User: What surface does this nanobody cover on its target, the UPF0102 protein H8709_01705 from Eubacteriales?

Target: MSRRDTGRLGEDVCGKVLAAAGYQIVARNYHSRYGEIDLIAQKDGVLAFVEVKARREDSIALPREFVDIKKQRKIIKTALSYLSVTGSPLQPRFDVFEVCLDPSTGKVSGTQHIENAFEAGDIDEIF

Starting nanobody: EVQLVESGGGLVQAGESLRLSCAASGSLLGAIAVGWYRQPPGKQREGVAAIFAGNMIAYAESVKGRFAISKANAKNTVYLQMNSLRPEDTAVYYCKVMLGDGDYWGQGTQVTVSS

In silico complex, binder last:
Amino acid sequence: MSRRDTGRLGEDVCGKVLAAAGYQIVARNYHSRYGEIDLIAQKDGVLAFVEVKARREDSIALPREFVDIKKQRKIIKTALSYLSVTGSPLQPRFDVFEVCLDPSTGKVSGTQHIENAFEAGDIDEIF
Amino acid sequence: EVQLVESGGGLVQAGESLRLSCAASGSLLGAIAVGWYRQPPGKQREGVAAIFAGNMIAYAESVKGRFAISKANAKNTVYLQMNSLRPEDTAVYYCKVMLGDGDYWGQGTQVTVSS
């Protein structure tokens, strides 16, 4: 399974799991001049900006891989762009959705939705 | 394209207050961010305060509790209330607006705080 197929699979799974948990998916692959956001979903007064990370079970990487600081800044600025266009009154939240894949089959072996995976940084990082 | 004009700078004594204004030539509705930078003598520009889309507000650590940023969308104006001013607050203060099509800067207003 190619890296593109793995990424698309992870985003499809994320959308299904979040919908089953009561989220409304309001955007996929949202782009701004700063970067992109994999999924944007809302539930119960929250607007979740979701980064999807797919990895294989045989990876020795830490159980919970964080989005690096540069990627966080791009996601935050893209989310601000979304808010500036839509005027949404909902509370922003930055999430990670992790999809684990079976290395032998390429099928999903597990998922984890990490709410509040990161927050907006200092003024100098995003302004 | 938007033009920004700052006003309200001047010379004050330590401990006094000033209020800066930034008048925009166009609407600030839908801005990604609006706020203030400053450039102290001989130093690089540094962020001071900003209002982001979604009404999130951030301050530089050095001004928290002393400065307050606000905006009046009906007047297309951003304000910076600067209380308990210190000599190290001496700088040229710049208005900055982030829009979908780019960033815009004012020409700056001088604030000088004497001890």

Advisor: It covers a helical patch around the target's Leu80 and Ser84, a loop bearing Arg33 and Tyr34, and the tail ending in Ile126 and Phe127. Numbering is sequential along each chain, with no antibody scheme. Nothing here has been made or tested; structures and outcomes alike are computed.

User: So if I introduce Ala53→Ser into the binder's CDR2, does binding go down?

Advisor: No, it is predicted to hold steady. Serine keeps alanine's contacts with target Leu83 and Ser84 and adds a hydrogen bond to the Leu80 backbone, without evident benefit. The starting sequence remains the working design.

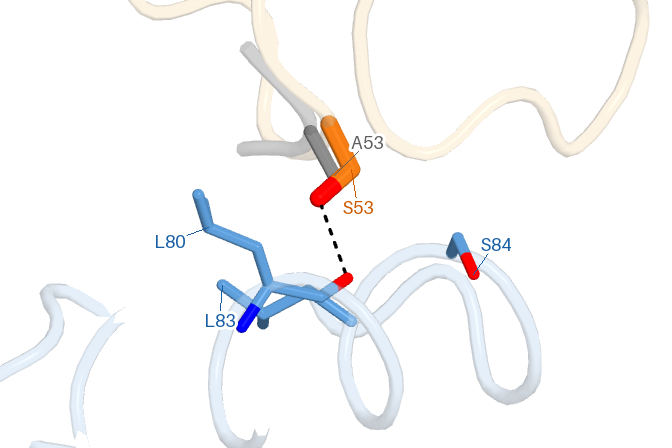
Ala53→Ser beside Leu80, Leu83 and Ser84, with the old side chain gray, the new one orange and target residues blue. Each close-up shows one of several predicted models, with close polar atoms joined by dashes; the description keeps to bonds found in a majority of the models.

User: Does Ala53→Tyr make it a weaker binder?

Advisor: Yes, much weaker in prediction. Tyrosine still meets target Leu83 and Ser84 and reaches Gly87, but its ring is probably too bulky to sit comfortably against the helix.

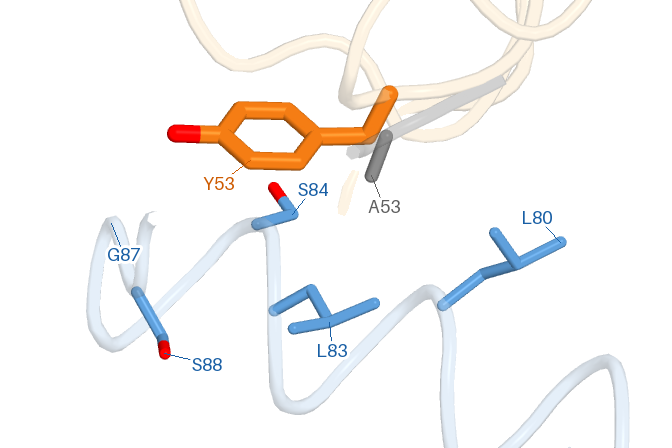
Ala53→Tyr near target Leu83, Ser84 and Gly87.

User: True or false: Ala50→Trp, Phe52→Trp and Tyr59→His together would cost binding.

Advisor: True; the predicted loss is large. In this CDR2 mutant, position 50 loses target Ile123, position 52 loses Phe127, and position 59 no longer brushes Ile123. Binder Gly47's backbone hydrogen bond to target Asp124 also goes. The tryptophans may crowd the tail, though no substitution is isolated.

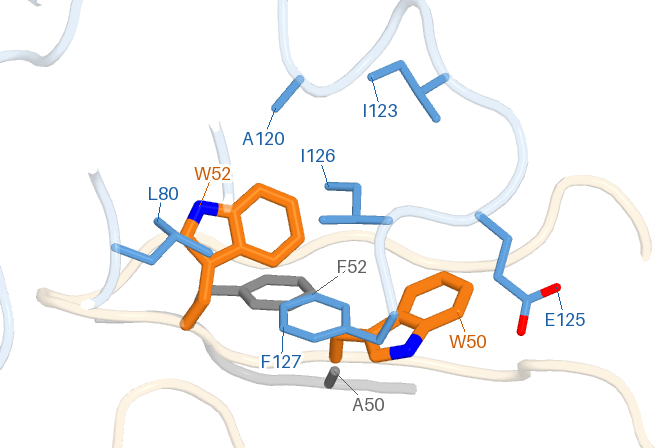
Phe52→Trp and Ala50→Trp near target Leu80, Ile123, Ile126 and Phe127.

User: Up, down or flat: binding after Gly100→Ser in CDR3?

Advisor: Flat, as modelled. Either residue hydrogen-bonds to target Arg33 through the binder's backbone, and the small hydroxyl side chain finds no partner. The working design stands.

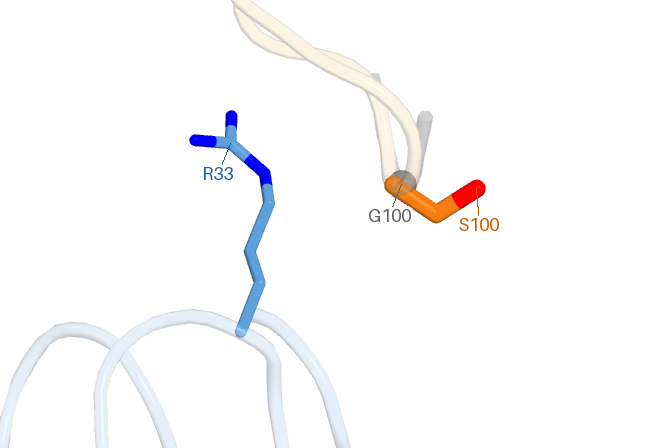
Gly100→Ser beside target Arg33.

User: Characterise the outcome of Gly35→Ala in CDR1.

Advisor: Severely impaired predicted binding. Glycine just grazes target Phe127. With alanine that touch disappears, binder Ala50 and Lys96 lose Phe127, and binder Tyr37 loses its hydrogen bond to that residue's backbone. The added methyl seems to fill space the target's ring needs.

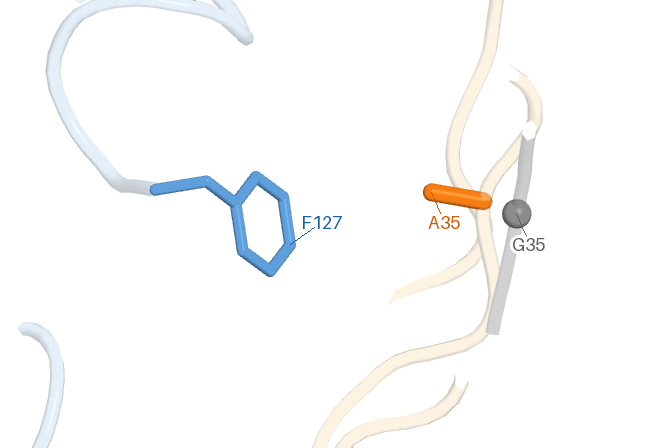
Gly35→Ala beside target Phe127.

User: Does the mutant with Ala33→Pro, Gly54→Asn and Ala58→Gly bind less well than the working design?

Advisor: Yes, far less well by prediction. Originally binder Ala33 rests against target Phe127, Ala58 skims Ile123, and Gly54 has no lasting partner. The mutant cannot be placed reliably, so contacts cannot explain the loss.

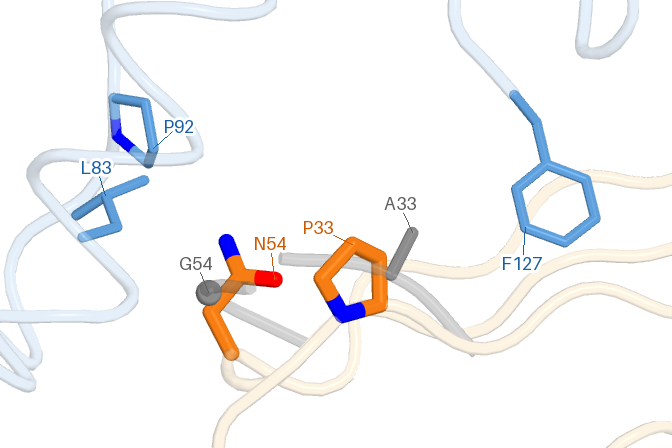
Ala33→Pro and Gly54→Asn laid onto the earlier design's pose, near target Leu83, Pro92 and Phe127.

User: If I introduce Ala50→Ile, Phe52→Thr and Gly54→Tyr, does binding go down?

Advisor: Yes, predicted binding drops sharply. Ile50 adds target Ile126 and Tyr54 reaches Leu80, Leu83 and Pro92, but Thr52 and binder Ala33 lose Phe127. The hydrogen bonds from binder Tyr37 and Gly47 to the tail vanish too. New contacts apparently cannot offset a disturbed tail.

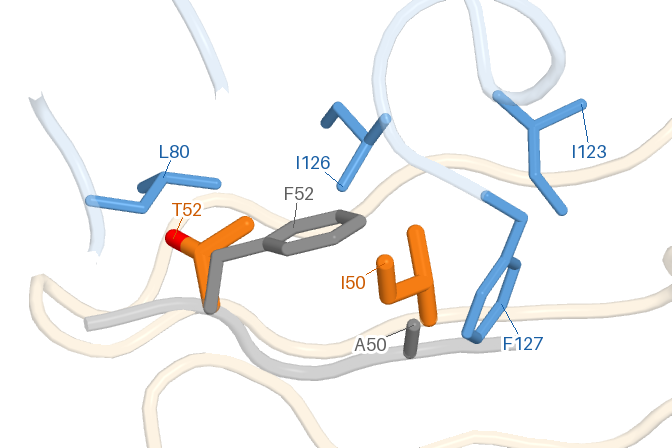
Ala50→Ile and Phe52→Thr near target Leu80, Ile123, Ile126 and Phe127.

User: I wonder whether Gly30→Asn, Val34→Ala and Gly100→Ile make a weaker binder.

Advisor: Not weaker; stronger, in the prediction. Ile100 keeps the backbone bond to target Arg33 and now lies against Ser81 and Val85. In CDR1, positions 30 and 34 still only brush target Ser84 and Phe127, respectively. The extra nonpolar packing is a plausible cause, but isoleucine is not tried alone. All three substitutions enter the working design.

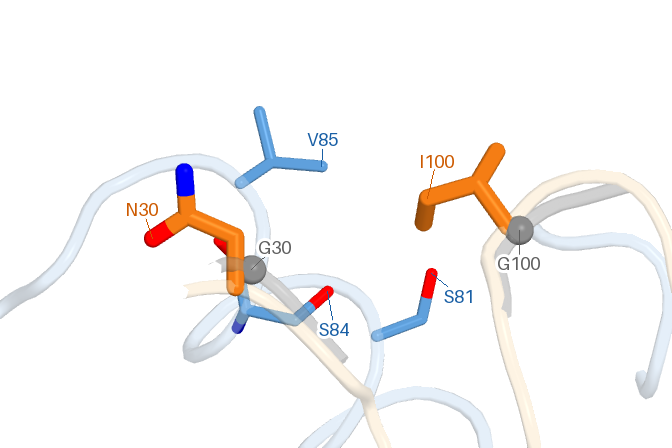
Gly100→Ile and Gly30→Asn near target Ser81, Ser84 and Val85.

User: True or false: Phe52→Tyr would cost some binding.

Advisor: True, a loss is predicted. Both rings touch target Leu80, Ile126 and Phe127, so the contacts do not explain it. Burying a hydroxyl among these greasy side chains may be costly.

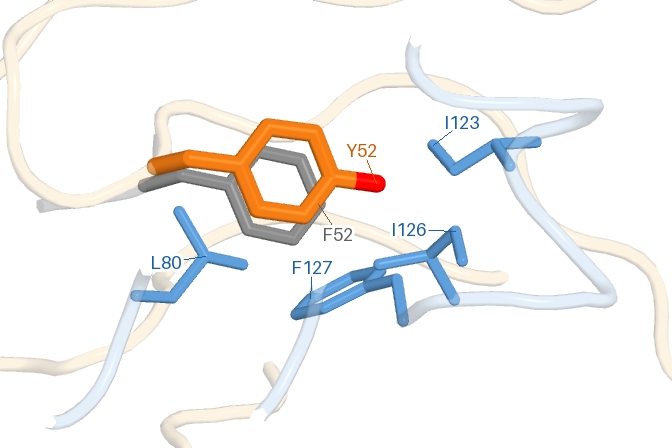
Phe52→Tyr among target Leu80, Ile123, Ile126 and Phe127.

User: Up, down or flat after Ile32→Tyr, Lys96→Val and Leu99→Asp?

Advisor: Far down, as computed. Beforehand, Ile32 nestles among target Tyr34, Leu80 and Ser81, Lys96 flanks Phe127, and Leu99's backbone bonds to Arg33. No dependable arrangement emerges for the mutant, leaving the cause open.

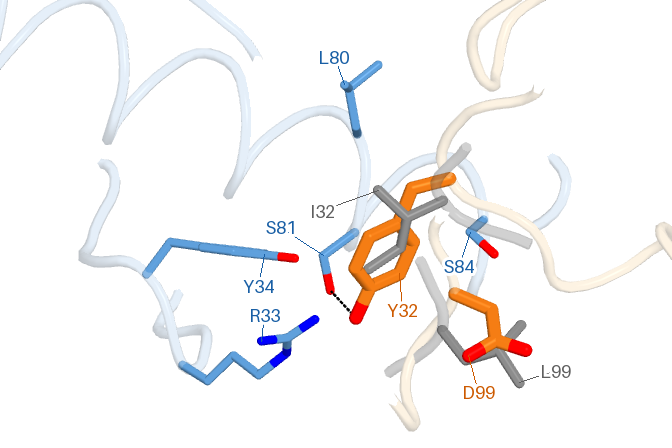
Ile32→Tyr and Leu99→Asp near target Arg33, Tyr34, Leu80 and Ser81.

User: Characterise Phe52→Leu with Ala53→Ser and Leu99→Phe.

Advisor: Impaired binding is predicted. Leu52 misses target Phe127, binder Ala50 loses Ile123, and binder Gly47 loses its bond to Asp124. Ser53 again bonds to the target's Leu80 backbone, and Phe99 keeps the Arg33 bond. Since Ser53 alone is neutral in the starting design, the missing ring at 52 is a reasonable but unproven suspect.

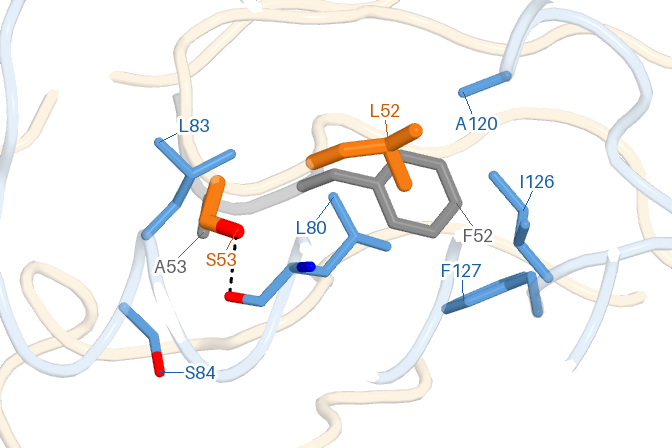
Ala53→Ser and Phe52→Leu near target Leu80, Leu83, Ser84, Ile126 and Phe127.

User: Does the Leu99→Gln mutant bind less well than the working design?

Advisor: No, about as well in the model. This position holds target Arg33 through its backbone, which glutamine also supplies, so the side chain seems to matter little. Leucine stays.

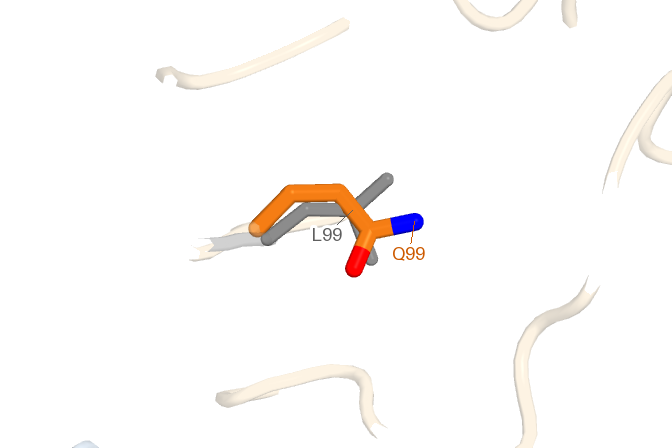
Leu99→Gln, with no target residue close enough to be drawn.

User: If I introduce Lys96→Trp in CDR3, does binding go down?

Advisor: Yes, steeply, by prediction. Tryptophan still touches target Phe127, but binder Tyr37 loses both its packing and its hydrogen bond there, and binder Ile32 loses target Tyr34. Although binder Met56 gains Leu80, the broad ring probably pushes the tail out of place.

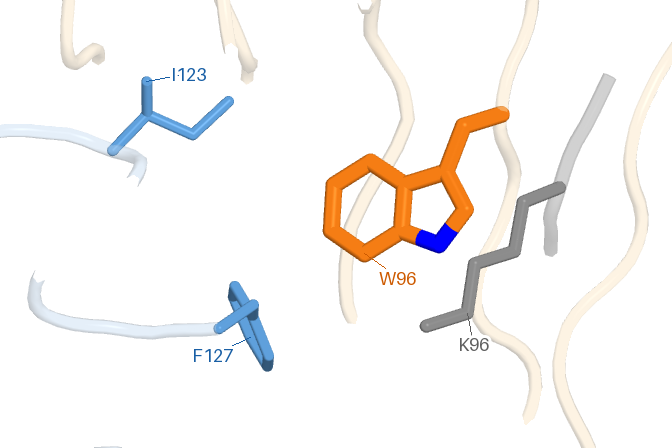
Lys96→Trp beside target Ile123 and Phe127.

User: Would Ala31→Trp, Ile32→Gln and Ala50→Glu make a weaker binder?

Advisor: Yes, a much weaker one is expected. Ala31 normally grazes target Ser84, while Ile32 meets Tyr34, Leu80 and Ser81, and Ala50 meets Ile123 and Phe127. Polar replacements may suit these largely nonpolar spots poorly, but without a trustworthy model of the complex that is conjecture.

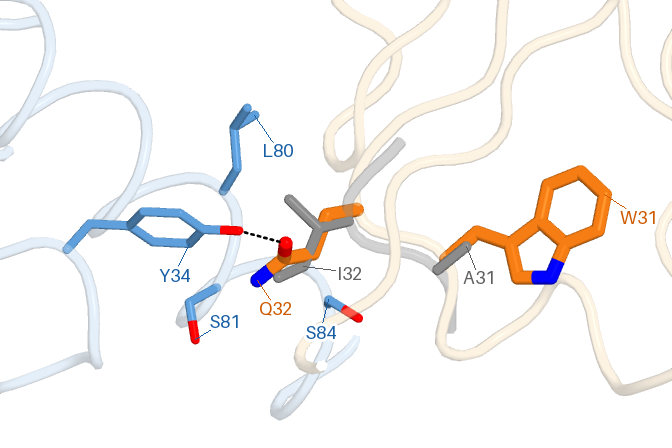
Ile32→Gln and Ala31→Trp near target Tyr34, Leu80, Ser81 and Ser84.

User: True or false: Ala53→Gly would cost binding.

Advisor: True, predicted binding falls. Without the methyl, contact with target Leu83 and Ser84 goes, and binder Ile100 slips off Ser81. Taken with serine and tyrosine, this suggests the position needs a side chain, but a small one.

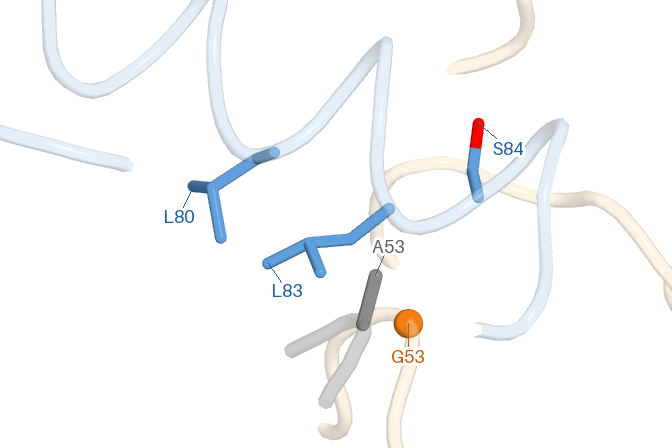
Ala53→Gly beside target Leu80, Leu83 and Ser84.

User: Up, down or flat after Ala58→Lys in CDR2?

Advisor: Up, as predicted. Alanine touches only target Ile123. Lysine also lies along Ala120 and Ile126 and hydrogen-bonds to the Gly121 backbone, while binder Met56 gains Ala120. Its long hydrocarbon stem and polar tip appear to match this stretch of tail. Lys58 joins the working design.

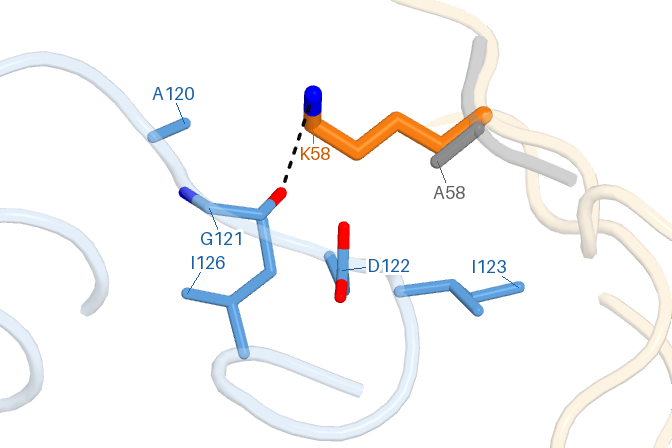
Ala58→Lys beside target Ala120, Gly121, Ile123 and Ile126.

User: Characterise the outcome of Lys96→Pro.

Advisor: Impaired binding, as modelled. Proline still touches target Phe127, but binder Phe52 loses it, and binder Met56 loses Ala120. Binder Tyr37 trades its hydrogen bond to Phe127 for bonds to Ile123 and Asp124. The tail seems to settle in a less favorable position.

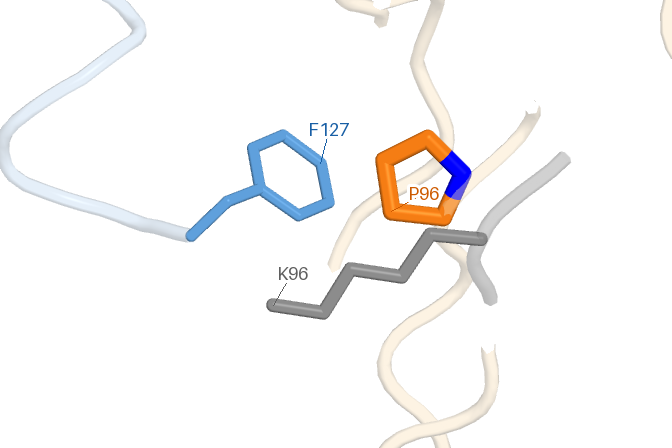
Lys96→Pro beside target Phe127.

User: Does the mutant with Gly35→Asp, Phe52→Leu and Lys96→Glu bind less well?

Advisor: Yes, far less well in prediction. Asp35 still skims target Phe127, but Glu96 and binder Ala50 lose it, binder Tyr37's bond to it breaks, and Leu52 loses Ile126. Gains elsewhere, including a bond from binder Asp103 to target Tyr34, do not compensate. Acids may be unwelcome beside this hydrophobic, acidic tail, though no single substitution can be blamed.

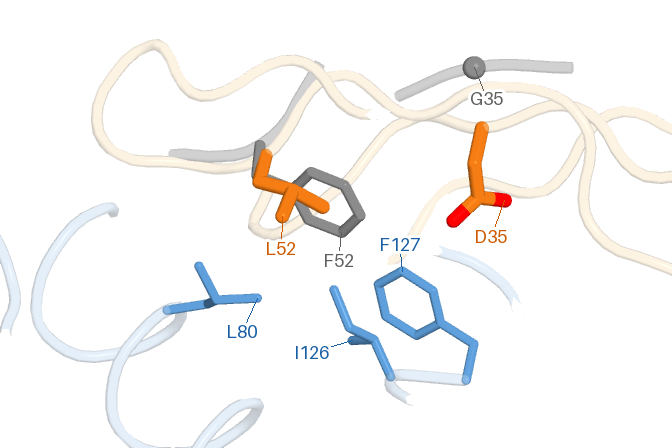
Phe52→Leu and Gly35→Asp near target Leu80, Ile126 and Phe127.

User: Which design comes out best, and what does this target want?

Advisor: The best carries Gly30→Asn, Val34→Ala, Ala58→Lys and Gly100→Ile. It is predicted to bind better than the start, with a confidently modelled interface.

Final nanobody: EVQLVESGGGLVQAGESLRLSCAASGSLLNAIAAGWYRQPPGKQREGVAAIFAGNMIKYAESVKGRFAISKANAKNTVYLQMNSLRPEDTAVYYCKVMLIDGDYWGQGTQVTVSS

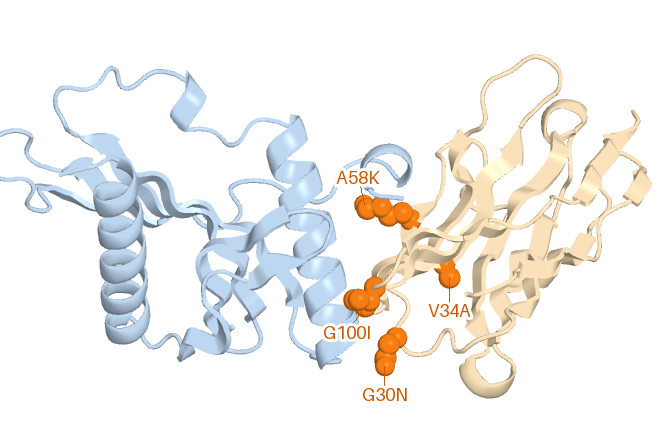
The final complex, with the target pale blue, the binder pale orange and side chains differing from the start as orange spheres.

The predictions favor preserving the pocket around target Phe127, lined by binder Ala33, Tyr37, Ala50, Phe52, Lys96 and Met98, with Gly35 leaving room. Phenylalanine at 52 and lysine at 96 outdo every replacement tried, and lysine at 58 extends the hold along the tail.

Against the target's helix, they favor a small side chain at binder position 53, retaining Ile32, and probably a nonpolar side chain at 100. Target Arg33 is held by the CDR3 backbone and a salt bridge from binder Asp103, leaving some freedom at 99.

They disfavor extra bulk or acids around the Phe127 pocket, a hydroxyl on the ring at 52, either glycine or a large ring at 53, and new contacts that come at the price of dislodging the target's tail.